The target is a Crp/Fnr family transcriptional regulator from Photobacterium.

Target sequence: MTSPLAQFLELHGADPATIEQALNLAEPLELPTRHILINQGEPATQAYFLLDGLCHACYLTADGEAITRDFYWEQELLIGFESLLTEEGSPYLLETLSACQILTLPIDLILRWREHSPELYMALTERQLLFREQKEQFMRLYSPARRYALFTDSLGELAGAISEPQLASFLGLTLSQLNSLKRHLSKTSS

Starting minibinder sequence: SRRRRRIKIFLLYMKVMMAKESGGGNKEPLKRKVKSIIDKAKANDDPLDPTEEAALKKMLEMLS

Co-folded model of the target and the binder:
Amino acid sequence: MTSPLAQFLELHGADPATIEQALNLAEPLELPTRHILINQGEPATQAYFLLDGLCHACYLTADGEAITRDFYWEQELLIGFESLLTEEGSPYLLETLSACQILTLPIDLILRWREHSPELYMALTERQLLFREQKEQFMRLYSPARRYALFTDSLGELAGAISEPQLASFLGLTLSQLNSLKRHLSKTSS
Amino acid sequence: SRRRRRIKIFLLYMKVMMAKESGGGNKEPLKRKVKSIIDKAKANDDPLDPTEEAALKKMLEMLS
Repeated sequence: MTSPLAQFLELHGADPATIEQALNLAEPLELPTRHILINQGEPATQAYFLLDGLCHACYLTADGEAITRDFYWEQELLIGFESLLTEEGSPYLLETLSACQILTLPIDLILRWREHSPELYMALTERQLLFREQKEQFMRLYSPARRYALFTDSLGELAGAISEPQLASFLGLTLSQLNSLKRHLSKTSS
Repeated sequence: SRRRRRIKIFLLYMKVMMAKESGGGNKEPLKRKVKSIIDKAKANDDPLDPTEEAALKKMLEMLS
């Protein structure tokens, strides 16, 4: 039987014994939309493999705003590395944005991979590092207007699929900045 | 749902664009996600509309 989790782990260098252990420990969970998987400030005690659905990670500011860190969907293993590595509470909230089907894994399994399946652990951490660097470059090397333009040049009506606050947050803009950019581009698209 | 698929296509495109603009990164996970969306549309008999098709095609070209 070919599990999506088994396929994911194999792709990232897990040997058969490591895969079997993960499958034996995996527990299915069905969650409604807007269910919190990791609270900001609390330790991450589980990792989550998305079988179906959509999640986001975001930072909650003191003013109660949510700044999008990332979005996740099927075939992603969500690991709170920051909490795991620092032994402190998570710097972000992880939350479902749709009904989700998930496999949960105990976080101690990730620590076992670090010691006993280092190729797998390295693949997962390197993937995270590279994505974080790509996001860092996007946010630092591009002006707000340029970041928005890259989005609108290619996606048009697909942009309506997410809320404006989420889009603004993902692009590193305030909602006011996003609205201002939308008005300027709307005027020039005649 | 169609709305949910469009959200995924949008978010995937953002990740593909960031990977392209940074000049690096492992493109294979992104290619697999593009193909997964295409395969699910076929398996569920829920054909991609022209907008979705154009976006996915563009992503594959950017990742090639």

All structures and changes in binding described here are computed predictions, not measurements.

## Round 1: S22→I

S22, in the binder's first helix, rests against target Q134. The predicted effect of S22→I on binding is neutral, and the starting design remains the reference, the best design so far. Isoleucine also reaches target Q137 and F138, but the wider contact brings no evident benefit.

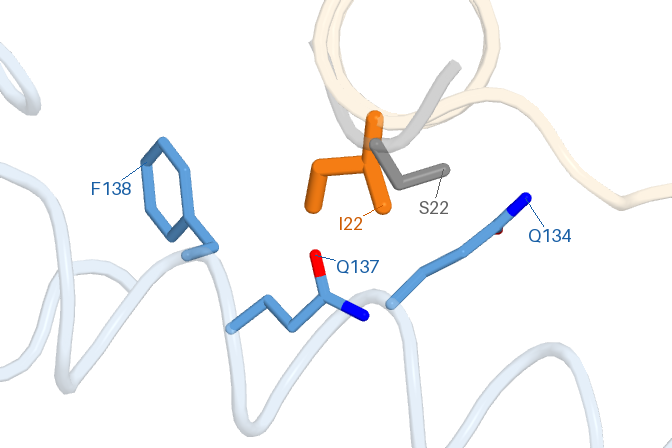
S22→I beside target Q134, Q137 and F138, with the old side chain gray, the new one orange and target residues blue. Dashes in these pictures mark polar contacts in a single prediction; only those that persist from model to model count as bonds in the text.

## Round 2: M18→I

One turn earlier, binder M18 lies against target F131, K135, F138 and F170. Judged against the reference, M18→I confers no predicted change in binding and is set aside. Isoleucine trades target F131 for Q134 and keeps the other partners, suggesting that either hydrophobic side chain can serve.

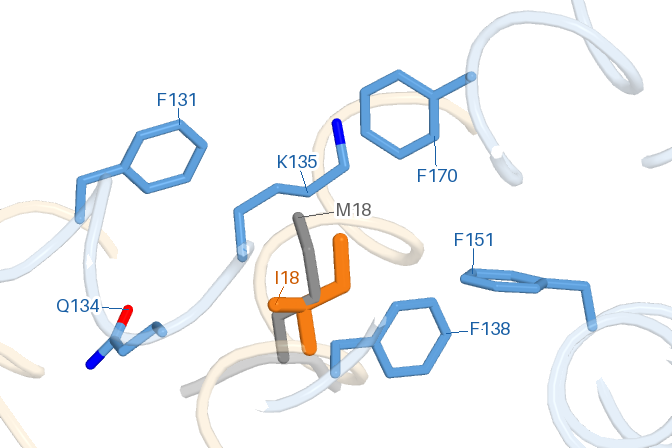
M18→I among target F131, Q134, K135, F138 and F170.

## Round 3: K15→S

Binder K15, in helix 1, forms salt bridges with target D70 and E76, hydrogen-bonds to the F71 backbone and touches W73 and F131. The K15→S variant is predicted to lose affinity, so lysine stays. The variant cannot be placed reliably on the target, but a short, uncharged serine presumably cannot replace lysine's links to the acidic residues.

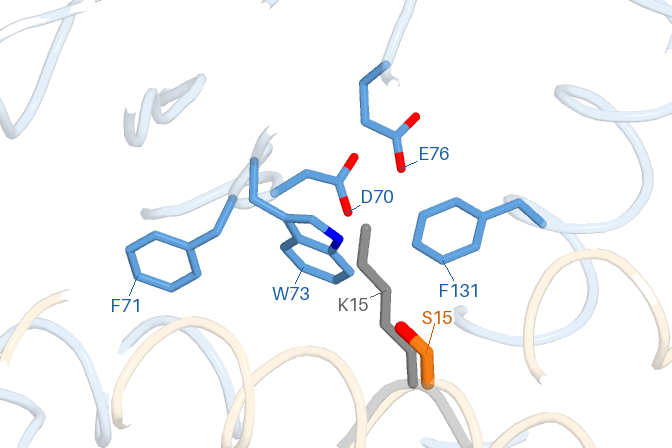
K15→S with target D70, F71, W73, E76 and F131.

## Round 4: F10→A

F10, in binder helix 1, contacts target F151, L155, I162 and L167. All told, the F10→A variant is expected to bind more strongly, and it becomes the reference. Of those partners, alanine keeps only I162. The contacts do not explain the gain; possibly the ring crowds this surface and a methyl group lets the helix sit more comfortably.

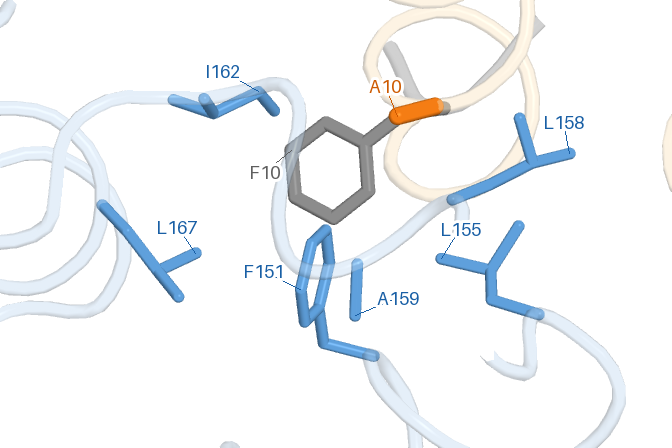
F10→A facing target F151, L155, I162 and L167.

## Round 5: M14→I

On the same helix face, binder M14 meets target F151 and F170. The M14→I variant is one to drop, with weaker predicted binding. Isoleucine touches both rings too, so the contacts offer no explanation. Its β-branched shape may fit less well than flexible methionine.

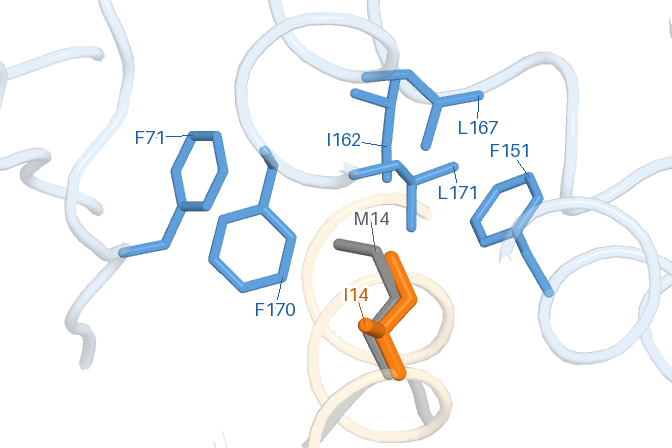
M14→I near target F151 and F170.

## Round 6: P29→Y

P29, in the binder's second helix, touches target R127. P29→Y is predicted to be favorable for binding and enters the reference. Tyrosine keeps that contact and adds target H12 and F131, while the backbone of binder G25 gains a hydrogen bond to target Q134. The broad ring probably covers surface that proline cannot reach.

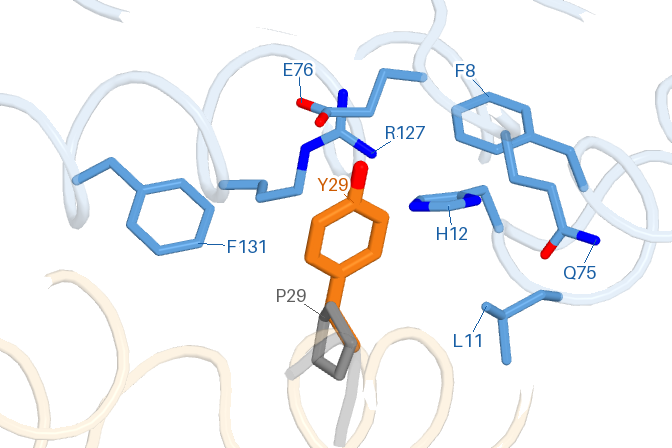
P29→Y with target H12, R127 and F131.

## Round 7: L11→Y/M14→L/Y29→N

Binder L11, in helix 1, contacts target F71, W73 and I162; binder M14 meets target F151 and F170; binder Y29 meets target H12, R127 and F131. When L11→Y/M14→L/Y29→N is evaluated, the computed effect on binding is strongly unfavorable, and the reference stands. The new Y11 adds target F170 and L14 keeps methionine's partners, but N29 only grazes target R127. Losing the ring at 29 is a plausible cause, although this round cannot separate the replacements.

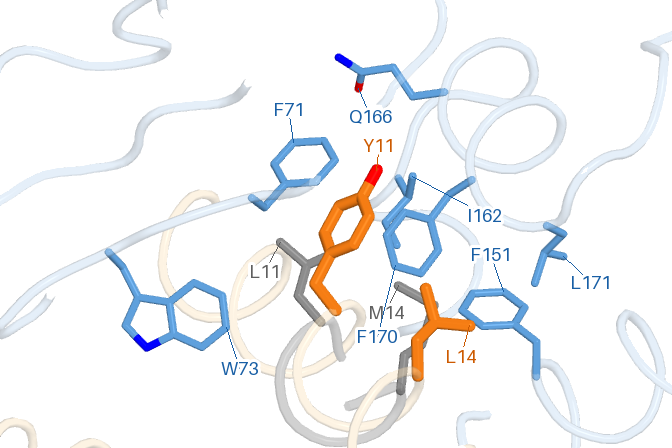
L11→Y/M14→L among target F71, W73, F151, I162 and F170.

## Round 8: L11→F

Binder L11, against target F71, W73 and I162, now changes alone. Relative to the reference, L11→F leaves predicted binding about the same, and leucine is retained. Phenylalanine adds target F170, as tyrosine does. The site apparently accepts a ring without rewarding it, though tyrosine's hydroxyl remains untested on its own.

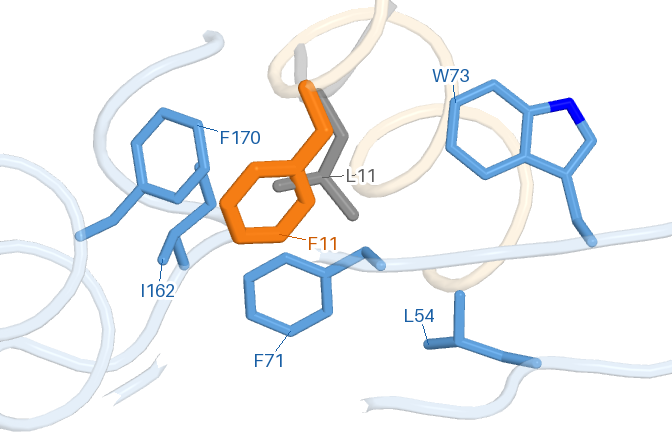
L11→F beside target F71, W73, I162 and F170.

## Round 9: Y29→W/L30→M/K58→S

In binder helix 2, Y29 contacts target H12, R127 and F131, the last shared with binder L30; in helix 3, K58 hydrogen-bonds to target S154. The Y29→W/L30→M/K58→S variant loses modelled affinity and is discarded. Tryptophan spreads onto target F8, L11, Q75 and E76, while M30 and S58 make no lasting contact. Those losses may outweigh the added coverage, or tryptophan itself may fit poorly.

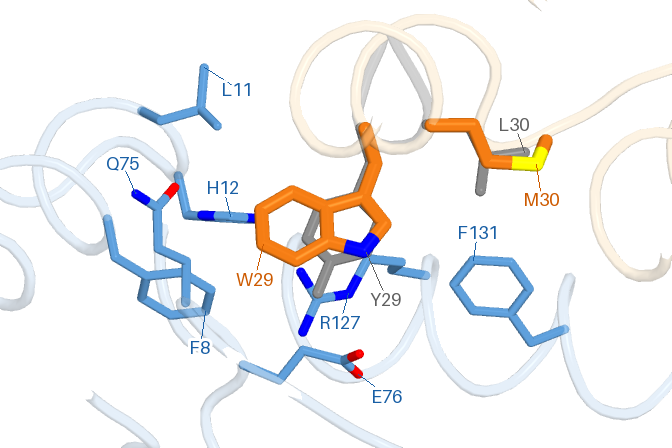
Y29→W/L30→M with target F8, L11, H12, R127 and F131.

## Round 10: M17→V

M17, in binder helix 1, leans on target L150. Overall, the M17→V variant is predicted to bind about as well as the reference and is not adopted here. Valine preserves the contact, and binder E21 now shares it, so a smaller hydrophobic group seems sufficient.

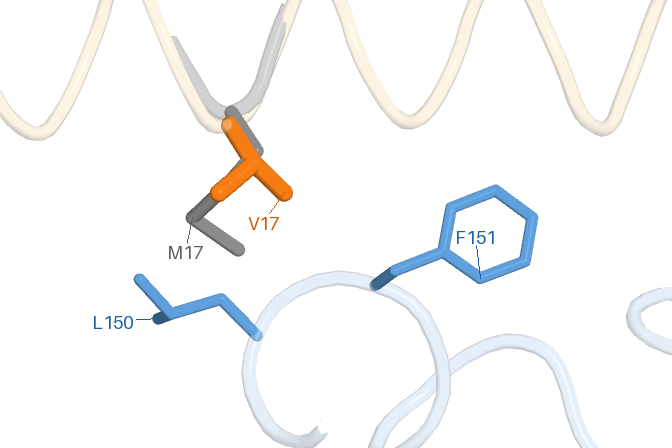
M17→V next to target L150 and F151.

## Round 11: R32→F

R32, in binder helix 2, lies against the target's L11. The R32→F variant is one to keep: it is predicted to bind better and becomes the reference. Phenylalanine contacts target Q7, L11 and Q75, and binder Y29 now also reaches target F8 and L11. This partly nonpolar patch probably suits neighboring rings better than a charged arginine.

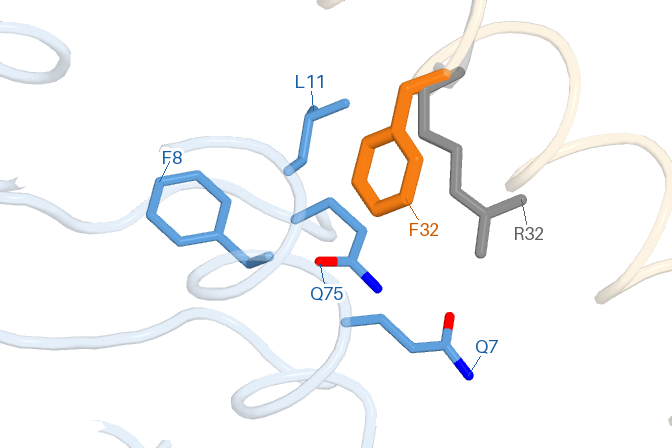
R32→F against target Q7, F8, L11 and Q75.

## Round 12: K40→E

Farther along helix 2, binder K40 forms salt bridges with target D52 and E74. K40→E is computed to be unfavorable for binding, so lysine remains. Glutamate puts a negative charge beside both carboxylates, likely turning attraction into repulsion. A salt bridge gained between binder R4 and target D52 evidently does not compensate.

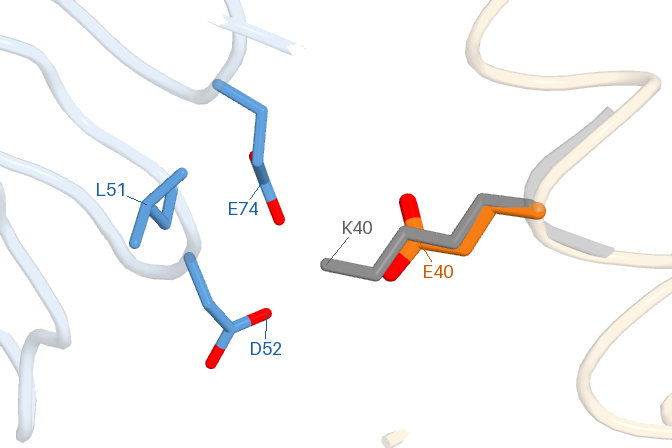
K40→E near target D52 and E74.

## Round 13: R3→K/I7→L/M17→V

In binder helix 1, R3 has no stable partner, I7 contacts target A161 and I162, and M17 now only brushes target L150. On evaluation, R3→K/I7→L/M17→V has a favorable predicted effect on binding, and all three replacements enter the reference. K3 touches target G160, V17 rests on target L150, and L7 adds target L54, F151 and L158. Leucine's wider hydrophobic reach is a plausible explanation, especially as M17→V alone is neutral in round 10, but no variant isolates it.

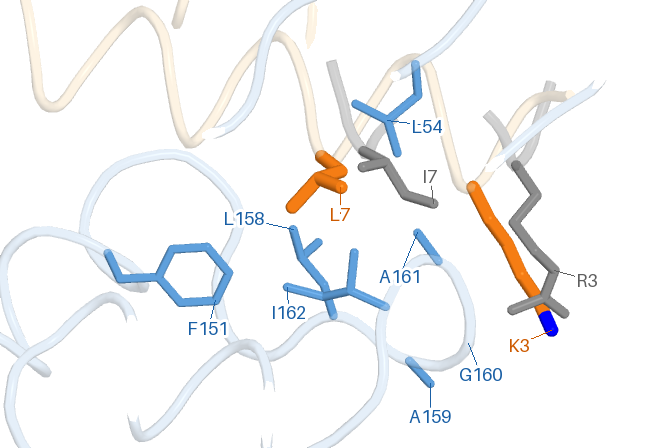
R3→K/I7→L with target L54, F151, L158, G160, A161 and I162.

## Round 14: R6→K/Y29→F/A55→H

Binder R6, in helix 1, touches target L155, and binder A55, in helix 3, skims target S154 and L155. Besides its ring contacts, binder Y29 now hydrogen-bonds to the backbone of target Q75. Judged against the reference, R6→K/Y29→F/A55→H confers diminished predicted binding and is rejected.

F29 keeps the ring contacts but lacks the hydrogen bond, K6 makes only glancing contact, and H55 gains a hydrogen bond to target S154. The missing hydroxyl may matter, or histidine may disturb its surroundings, where binder Y13 loses a hydrogen bond to target D153.

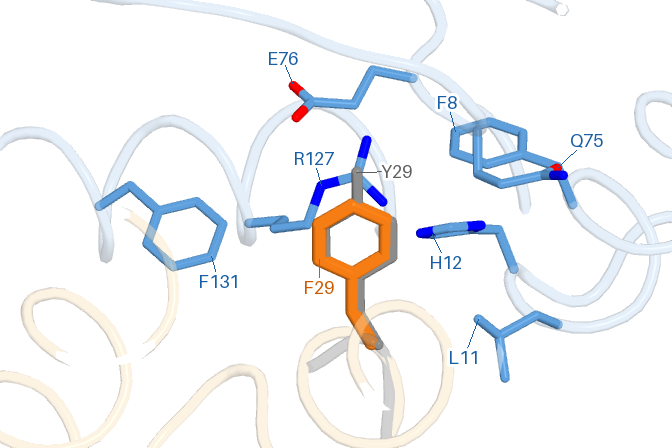
Y29→F among target F8, L11, H12, Q75, R127 and F131.

## Round 15: R6→K

Binder R6, resting on target L155, is now replaced alone. The R6→K variant keeps roughly the same predicted affinity, and the reference is unchanged. Lysine lies along target L155 and L158, apparently an adequate substitute. The preceding loss therefore more likely involves Y29→F, A55→H or the combination.

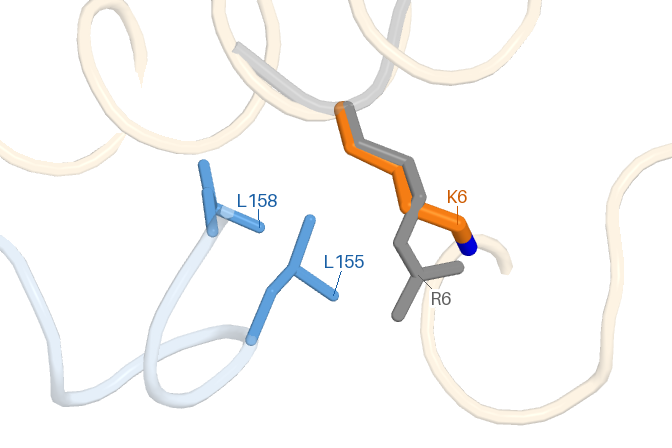
R6→K beside target L155 and L158.

## Round 16: R4→K/K8→N/L12→Y

In binder helix 1, R4 touches target S98, while K8 and L12 both contact target W73. K8 also forms a salt bridge with target E74 and a hydrogen bond to the target's G53 backbone. All told, the R4→K/K8→N/L12→Y variant is predicted to bind far more weakly and is not kept. K4 pairs with target D52 and Y12 stays on target W73, but N8 scarcely reaches target L54 and W73. Losing both polar links of K8 is a likely contributor, though the other replacements may share responsibility.

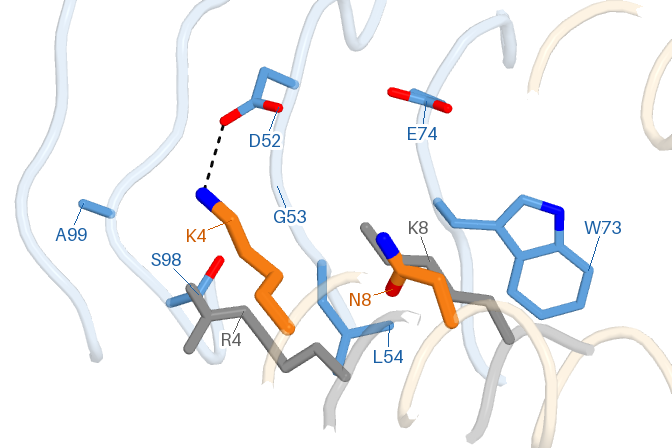
R4→K/K8→N with target D52, G53, L54, W73, E74 and S98.

## The final design and the target's preferences

The best design is the reference from round 13, carrying R3→K/I7→L/F10→A/M17→V/P29→Y/R32→F. It is predicted to bind far better than the starting design, and its interface is modelled with confidence.

Final sequence: SRKRRRLKIALLYMKVVMAKESGGGNKEYLKFKVKSIIDKAKANDDPLDPTEEAALKKMLEMLS

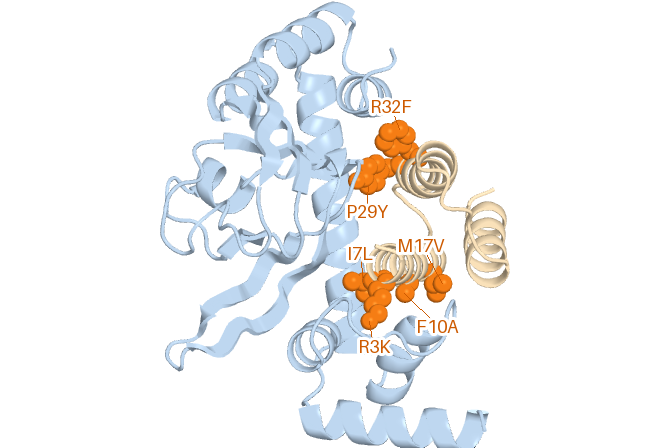
The final complex, with the target pale blue, the binder pale orange and side chains that differ from the start as orange spheres.

The predictions favor an interface carried by the binder's first two helices. Helix 1 presents L7, L11, M14 and M18 to a hydrophobic surface that includes target F71, W73, F138, F151, I162 and F170. Fit appears to matter more than size: alanine is preferred to phenylalanine at binder position 10, and methionine to isoleucine at 14, whereas 11, 17 and 18 each tolerate another hydrophobic residue. On helix 2, the predictions favor tyrosine at 29 and phenylalanine at 32, together covering target F8, L11, H12, Q75 and F131.

They also favor lysines at binder positions 15 and 40, and probably 8, opposite target D70, D52 and E74. The replacements to avoid are those that shorten these lysines or reverse their charge and, less certainly, those that remove Y29. Added contacts alone are a poor guide, since several variants touch more of the target with no predicted gain in binding.